# Mutating a minibinder against ribonuclease VapC

The binder covered a mostly helical surface of ribonuclease VapC from Pseudomonadota. Two helical stretches and their adjoining loops presented a patch of leucine, methionine, alanine and other nonpolar side chains, interspersed with charged and polar groups.

Target sequence: MRFLLDTSAAIILRDSVSEADRRLTELASIPALSIITQIELEGGVVAEPLLAAKRRMLLDAMLLQFPVLDFDADCAAAYREIVEARGYSRPKVVDRMVAATALRYGLTVVTANARDFRDVPGLALEVWPSA

The starting design was an 82-residue minibinder that met this surface with two helices.

Starting sequence: RRRSRRRRRREEEEEREREQFEVFREGWKVVQKMAEKVEDRAARSGSDDDDDDDDDRESIARKFRKAYKILIKIFLQQIKKK

The predicted pose of the binder on its target:
Amino acid sequence: MRFLLDTSAAIILRDSVSEADRRLTELASIPALSIITQIELEGGVVAEPLLAAKRRMLLDAMLLQFPVLDFDADCAAAYREIVEARGYSRPKVVDRMVAATALRYGLTVVTANARDFRDVPGLALEVWPSA
Amino acid sequence: RRRSRRRRRREEEEEREREQFEVFREGWKVVQKMAEKVEDRAARSGSDDDDDDDDDRESIARKFRKAYKILIKIFLQQIKKK
Repeated sequence: MRFLLDTSAAIILRDSVSEADRRLTELASIPALSIITQIELEGGVVAEPLLAAKRRMLLDAMLLQFPVLDFDADCAAAYREIVEARGYSRPKVVDRMVAATALRYGLTVVTANARDFRDVPGLALEVWPSA
Repeated sequence: RRRSRRRRRREEEEEREREQFEVFREGWKVVQKMAEKVEDRAARSGSDDDDDDDDDRESIARKFRKAYKILIKIFLQQIKKK
């Protein structure tokens, strides 16, 4: 296990057949999800009523096929280190919880938004440029 | 000779991992294509002629989700067996 998807990367894999095929081929390894990313994707099912049925099917399938990593006390300790180093920021809580999960498990974060993670010390990134 | 057996075992493990990844990648593509068909079928049956449109779309999607969960469990279990 080498990669952890953030929400932006998970959405790319969910919503585009061609991009998902290309990006998974580039990784050549099964990527994991954080339970934090699962929570965000659950919100996306409810938030868009016209797409809810399709997104429900896709998310259920994603949770069966992709490993999902829990946010445990060691993840919380990694999160504390980020906040101690960089200061608290409410808008960054979700991204930093994903980053903390990656640091706890020794994984590379895969994201379309490198800007969201550049301030996290010691975090390895794989960046997918947006099309 | 021991080095040759370790290299052969490593090569077999790498091939198994590559096969597992390829199955994973193709399986995800199938899921996405099924999801597109769910949306297409719902749109085709979804004229605005009655109030049951959202219920029909949800019922179709629920049936596909249920069938998919069963199929993917069987598929993943076959991969684990070899």

All structures and binding effects described here, however believable, were computed rather than measured. Each trial mutated the best binder so far, called the parent, and was compared with it.

## Trial 1: Phe21Ala + Glu36Asp + Ile72Val

Phe21Ala + Glu36Asp + Ile72Val came out about level with the parent in the prediction and was not kept. On binder helix 1, Phe21 had covered target Leu24, Thr25, Ala28, Ser29 and Ile30, whereas alanine reached only Ala28 and Ser29. On helix 2, the shorter Val72 drew back from target Leu64. New polar contacts may have offset these losses: binder Asp36 formed a salt bridge with target Lys54, and binder Glu17 engaged target Arg2 and Ser29.

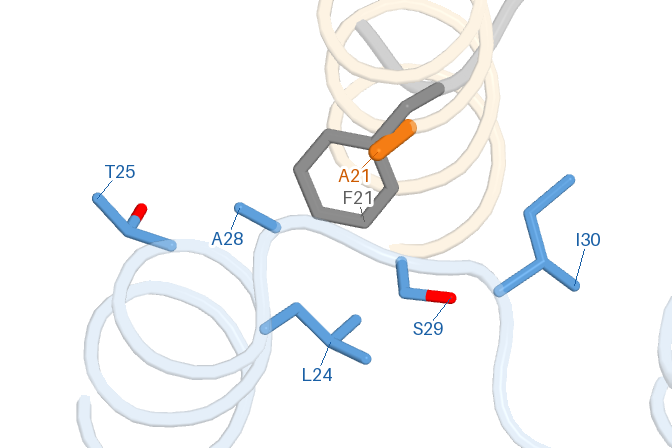
Phe21Ala is shown with the old side chain in gray, the new one in orange, and target Leu24, Thr25, Ala28, Ser29 and Ile30 in blue. Each close-up shows one of several predicted models, with close polar atoms joined by dashes; a bond that most other predictions lack is treated as absent in the text.

## Trial 2: Phe24Leu + Val38Ala + Glu39Asp

In the prediction, Phe24Leu + Val38Ala + Glu39Asp came out behind, so the parent stayed. On helix 1, the binder's new Leu24 retained the ring's contacts with target Ile30, Gln65 and Phe66 but lost target Leu24 and Pro31. Binder Ala38 gave up a faint contact with target Met57, while Asp39 still lay against target Lys54. Reduced packing at position 24 was a plausible cause, though it was not isolated.

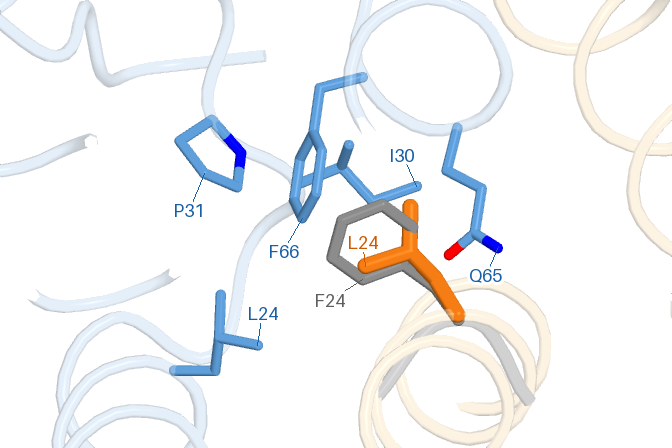
Phe24Leu is shown with target Leu24, Ile30, Pro31, Gln65 and Phe66.

## Trial 3: Gly27Ala

Gly27Ala finished roughly even with the parent in the prediction and was set aside. Both residues at this helix 1 position only grazed target Gln65. Alanine generally suits a helix better than glycine, but its methyl group found nothing new to contact on the target.

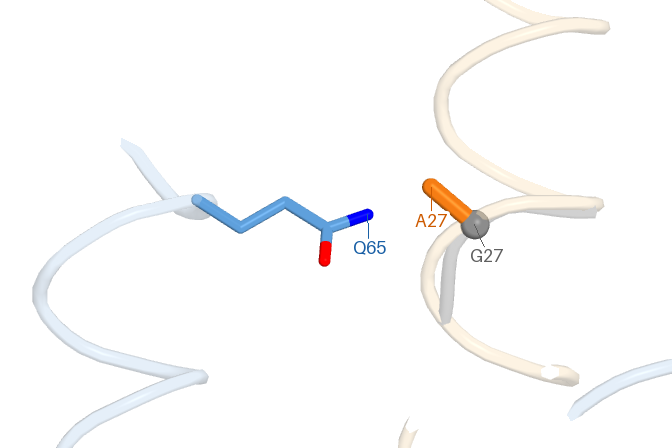
Gly27Ala is shown beside target Gln65.

## Trial 4: Phe24Asn

Phe24Asn came out behind in the prediction and was dropped. The asparagine touched target Ile30 and hydrogen-bonded to the backbone of target Gln65, but the ring's broader packing disappeared. Binder Gln32 also lost its hydrogen bond to the backbone of target Arg14. In this parent, the new polar contact apparently did not repay those losses.

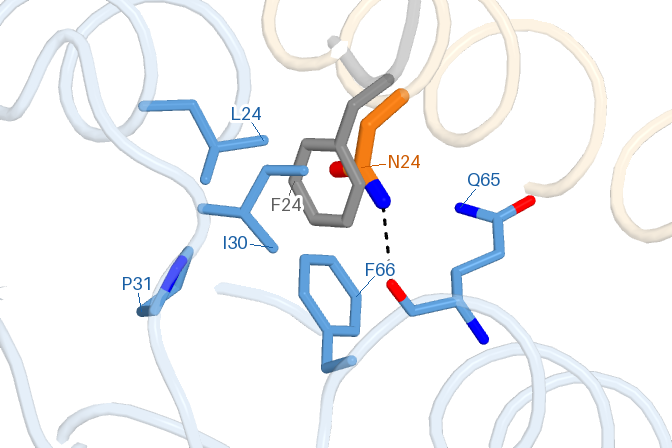
Phe24Asn is shown with target Leu24, Ile30, Pro31, Gln65 and Phe66.

## Trial 5: Ala43Leu

Ala43Leu left the prediction essentially unchanged, and the parent was retained. Neither side chain at this helix 1 position made lasting contact with the target, so the added nonpolar bulk probably had nothing there to bury against.

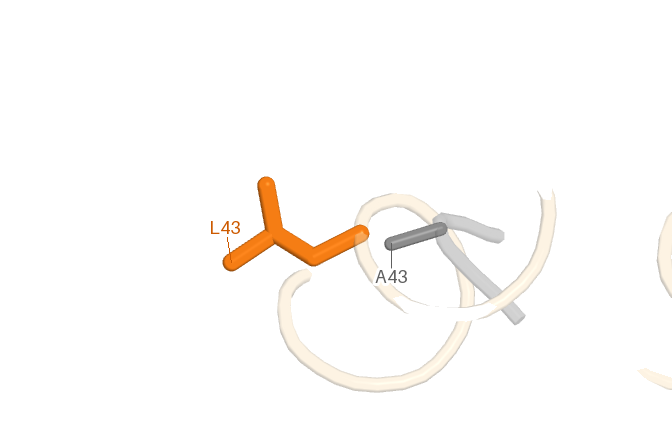
Ala43Leu is shown with no target residue near enough to be drawn.

## Trial 6: Arg25Asp

With Arg25Asp, the design came out behind in the prediction and was discarded. Arg25, on binder helix 1, had formed a salt bridge with target Asp21 and rested along target Leu24 and Thr25. Aspartate lost these contacts and placed a negative charge near Asp21, probably turning attraction into repulsion. The contacts of binder Phe21 with target Thr25 and binder Gln32 with target Arg14 also vanished.

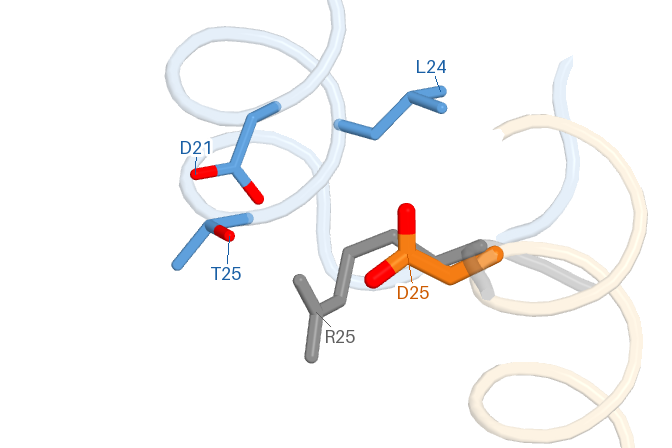
Arg25Asp is shown with target Asp21, Leu24 and Thr25.

## Trial 7: Arg65Gln + Ile72Tyr + Leu76Trp

The helix 2 combination Arg65Gln + Ile72Tyr + Leu76Trp came out about level in the prediction and was not adopted. Binder position 65 traded packing against target Met57 for a hydrogen bond to target Asp60. Binder Tyr72 met target Leu64 as isoleucine had, and Trp76 found no stable partner. The larger rings seemed to add little.

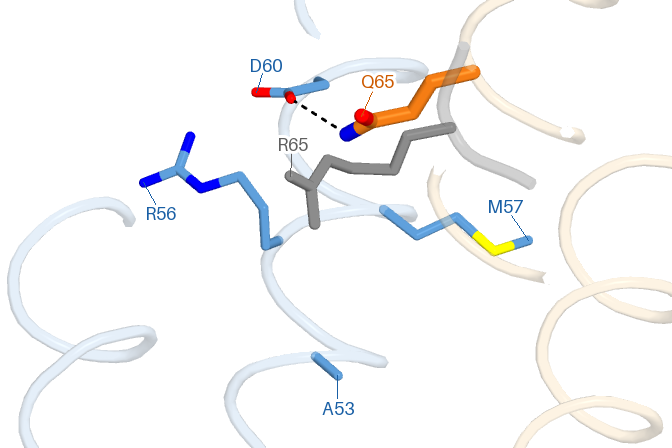
Arg65Gln is shown with target Ala53, Arg56, Met57 and Asp60.

## Trial 8: Gln32Leu

Gln32Leu came out ahead in the prediction and became the parent. On helix 1, glutamine had hydrogen-bonded to the backbone of target Leu13, Arg14 and Ser16 and touched Val17. Leucine gave up those bonds and nestled against Arg14 and Val17.

Binder Lys33 and Glu36 now also reached target Val17, and binder Phe64 met target Ala53, although binder Trp28 lost target Leu58. An amide must shed water to form interface hydrogen bonds, so a similarly sized nonpolar side chain may have been cheaper to bury.

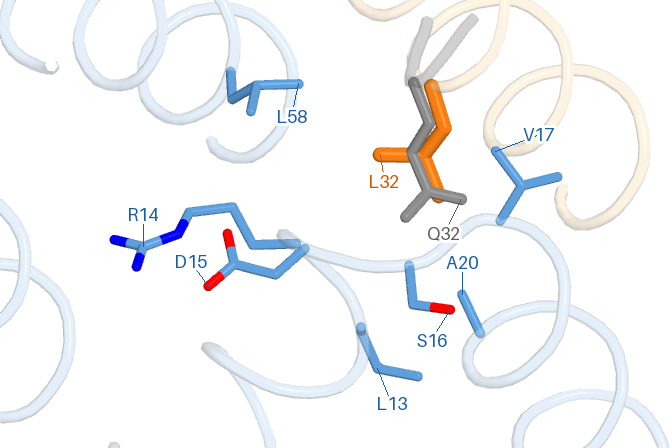
Gln32Leu is shown among target residues including Leu13, Arg14, Ser16 and Val17.

## Trial 9: Leu32Tyr

Leu32Tyr came out far behind the new parent in the prediction, and leucine stayed. The binder could not be placed reliably on the target, leaving no new contacts to interpret. The rigid ring may have been too bulky for leucine's place beside target Arg14 and Val17.

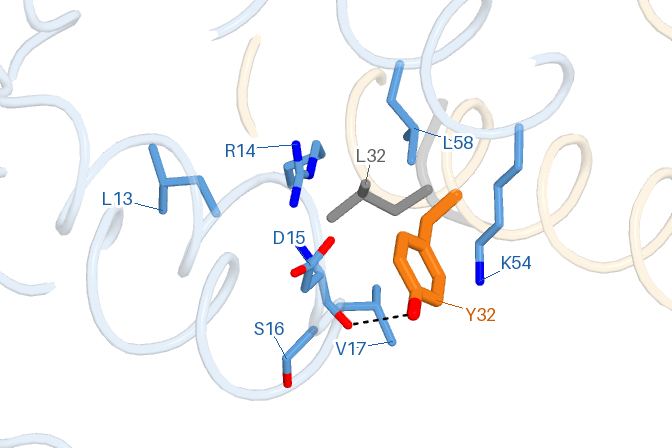
Leu32Tyr is shown among target residues including Arg14, Val17, Lys54 and Leu58.

## Trial 10: Phe21Ala + Phe24Asn + Val38Thr

Phe21Ala + Phe24Asn + Val38Thr came out ahead in the prediction, and all three joined Leu32 in the parent. Binder Ala21 kept only target Ala28 and Ser29, while binder Asn24 touched target Ile30 and bonded to the Gln65 backbone. Position 38 had no persistent target contact before or after. Binder Glu17 gained a salt bridge to target Arg2 and a hydrogen bond to Ser29, binder Arg25 bonded to target Thr25, and binder Glu36 left target Val17.

Phe24Asn alone had come out behind on the earlier parent, so context appeared to matter. Removing both rings may have let this end of helix 1 settle into polar contacts, but no single mutation could be credited.

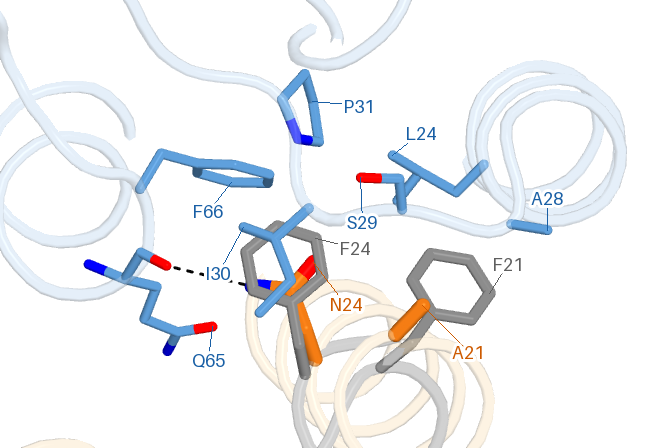
Phe24Asn and Phe21Ala are shown with target residues including Ala28, Ser29, Ile30 and Gln65.

## Trial 11: Gln20Leu + Leu32Trp + Arg57Ala

The prediction put Gln20Leu + Leu32Trp + Arg57Ala far behind, and the parent stood. Binder position 20 still only brushed target Ile30, and Ala57 on helix 2 lost a marginal contact with target Pro49. Binder Trp32 bonded to the backbone of target Arg14 and pressed against Ser16, Val17 and Leu58. The binder shifted, its Lys33 leaving target Val17 and its Phe64 leaving target Ala53 and Lys54. Crowding by the indole would fit the tyrosine result, though the other mutations could have contributed.

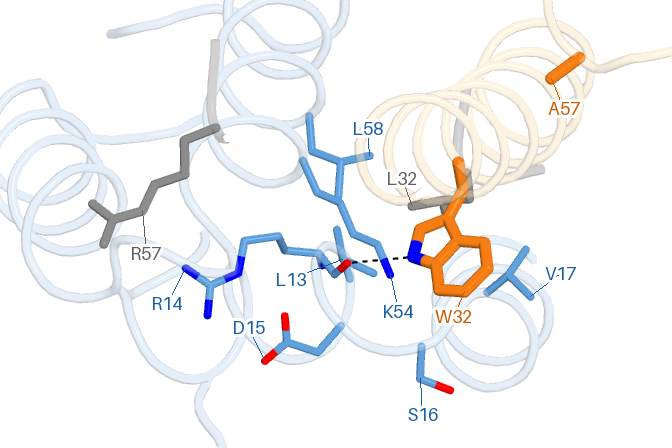
Leu32Trp and Arg57Ala are shown with target residues including Arg14, Ser16, Val17 and Leu58.

## Trial 12: Gln20Lys

Gln20Lys came out far behind in the prediction and was not retained. Its direct contacts did not explain this, since both residues merely skimmed target Ile30. However, binder Glu17, about a turn away on helix 1, lost its links to target Arg2 and Ser29. The lysine might have diverted that glutamate or repelled the arginine.

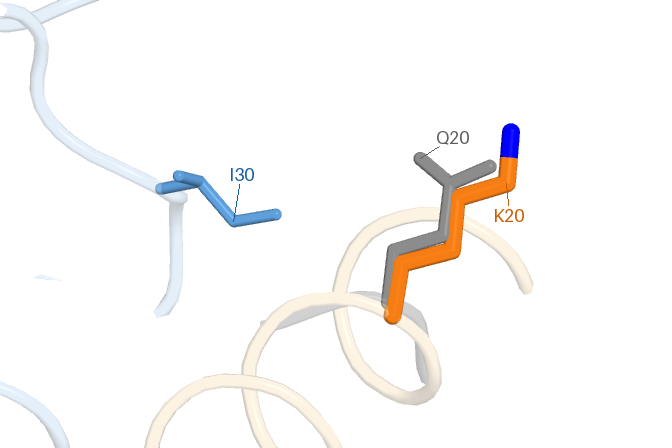
Gln20Lys is shown beside target Ile30.

## Trial 13: Ala35Gly + Glu39Phe + Ala61Tyr

Ala35Gly + Glu39Phe + Ala61Tyr ended up behind the parent in the prediction and was dropped. On binder helix 1, Gly35 lost alanine's contact with target Leu58. Binder Phe39 spread across target Ala53, Lys54 and Met57 but forfeited the parent's salt bridge to Lys54. On binder helix 2, Tyr61 made no lasting contact, Phe64 left target Ala53 and Lys54, and Tyr68 left target Met57. The effects of the three mutations could not be separated here.

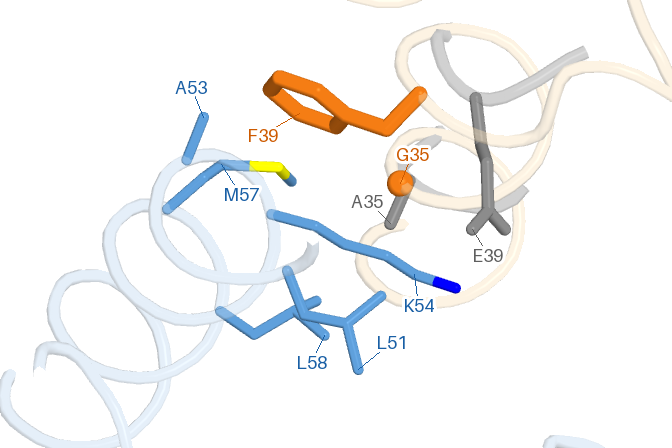
Glu39Phe and Ala35Gly are shown with target Leu51, Ala53, Lys54, Met57 and Leu58.

## Trial 14: Gly27Ala + Glu39Phe + Ala61Tyr

Gly27Ala + Glu39Phe + Ala61Tyr also came out behind in the prediction, leaving the parent in place. Binder Ala27 hardly met target Gln65, and Phe39 again exchanged the salt bridge for wider packing. Binder Tyr61 now reached target Met57, yet binder Phe64 and Tyr68 lost the same contacts as in the previous trial. The new rings may have competed for surface that helix 2 already covered.

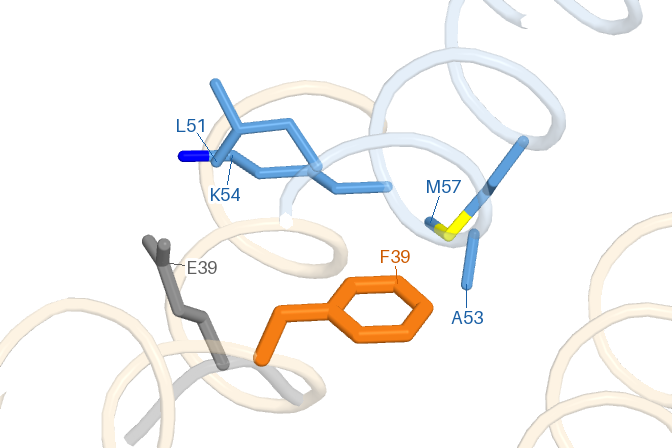
Glu39Phe is shown with target Leu51, Ala53, Lys54 and Met57.

## Trial 15: Ala35Gly

On its own, Ala35Gly came out far behind in the prediction and was discarded. The methyl group against target Leu58 was gone, leaving only glancing contacts with target Lys54 and Met57, and binder Phe64 and Tyr68 again lost packing. Glycine probably left a gap and made the helix more flexible. The contacts did not establish why it had fared less poorly alongside Glu39Phe + Ala61Tyr.

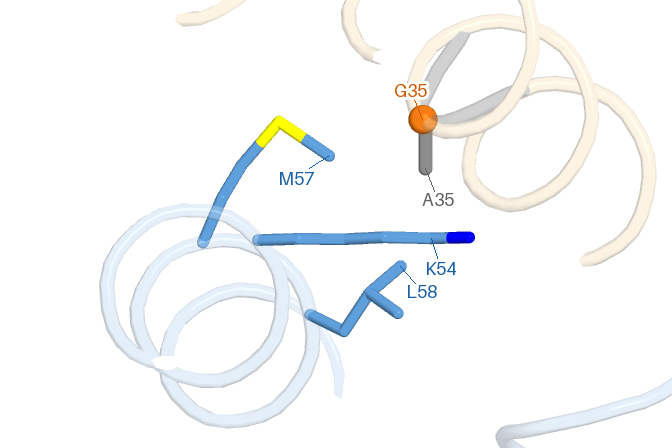
Ala35Gly is shown with target Lys54, Met57 and Leu58.

## Trial 16: Tyr68Val

Tyr68Val landed far behind in the prediction, so tyrosine was kept. From helix 2, its ring had spanned target Met57, Asp60 and Ala61, of which valine reached only Ala61. Binder Phe64 lost target Ala53 and Lys54, and binder Leu71 lost target Met57. The short, branched side chain seemed unable to keep this helix seated as before.

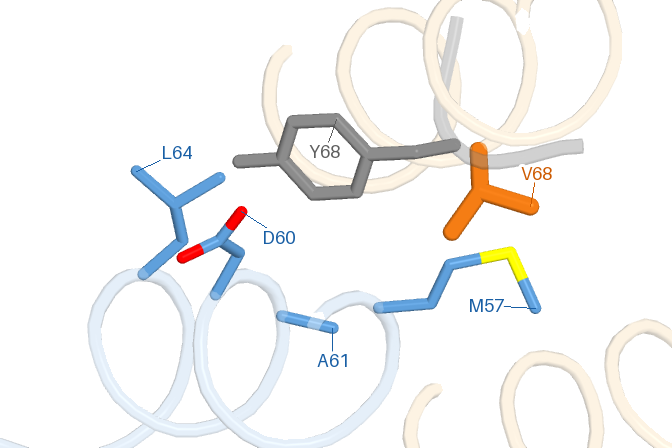
Tyr68Val is shown with target Met57, Asp60, Ala61 and Leu64.

## Trial 17: Leu32His

Leu32His came out far behind in the prediction and was not carried forward. Histidine touched target Val17 and restored a hydrogen bond to the backbone of target Leu13, but lost leucine's packing against Arg14. Binder Lys33 left target Val17, and binder Phe64 left target Ala53. Together with glutamine, tyrosine and tryptophan, this suggested that a compact aliphatic fit mattered more here than hydrogen bonding.

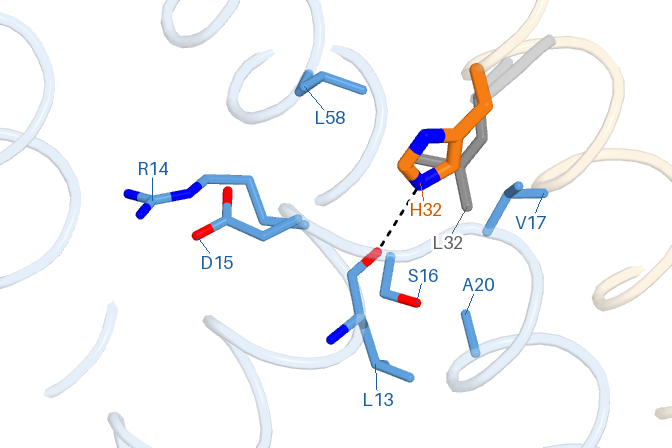
Leu32His is shown among target residues including Leu13, Arg14, Ser16 and Val17.

## Final design: Phe21Ala + Phe24Asn + Gln32Leu + Val38Thr

The best design overall was the one from trial 10, which included the mutation from trial 8. It came out far ahead of the starting design in the prediction, with a confidently modelled interface.

Final sequence: RRRSRRRRRREEEEEREREQAEVNREGWKVVLKMAEKTEDRAARSGSDDDDDDDDDRESIARKFRKAYKILIKIFLQQIKKK

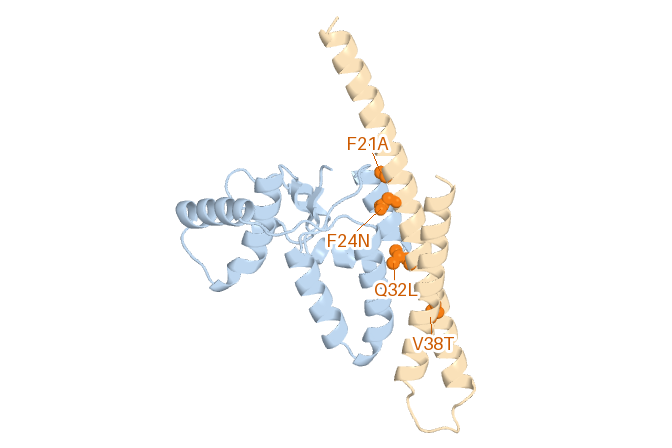
The whole final complex is shown with the target in pale blue, the binder in pale orange, and the side chains that differ from the start as orange spheres.

## What the predictions favored against VapC

At the center of the interface, the predictions favored closely fitted nonpolar side chains: binder Leu32 against target Arg14 and Val17, binder Ala35 against target Leu58, and the broad ring of binder Tyr68 across target Met57, Asp60 and Ala61. Binder Trp28, Val31, Phe64 and Leu71 completed this packing, although they were never mutated.

Around that center, they favored complementary charges. The clearest case was binder Arg25 opposite target Asp21, which also paired with binder Lys29. Less direct evidence supported binder Glu17 opposite target Arg2 and binder Glu39 opposite target Lys54. A small Ala21 and a polar Asn24 were favored as a set with Thr38, in a binder already carrying Leu32.

The predictions disfavored rings at binder position 32, glycine at 35, valine at 68, a negative charge at 25, lysine at 20, and paired aromatics at 39 and 61. Extra bulk at positions that scarcely reached the target, such as 43 and 76, brought no predicted benefit.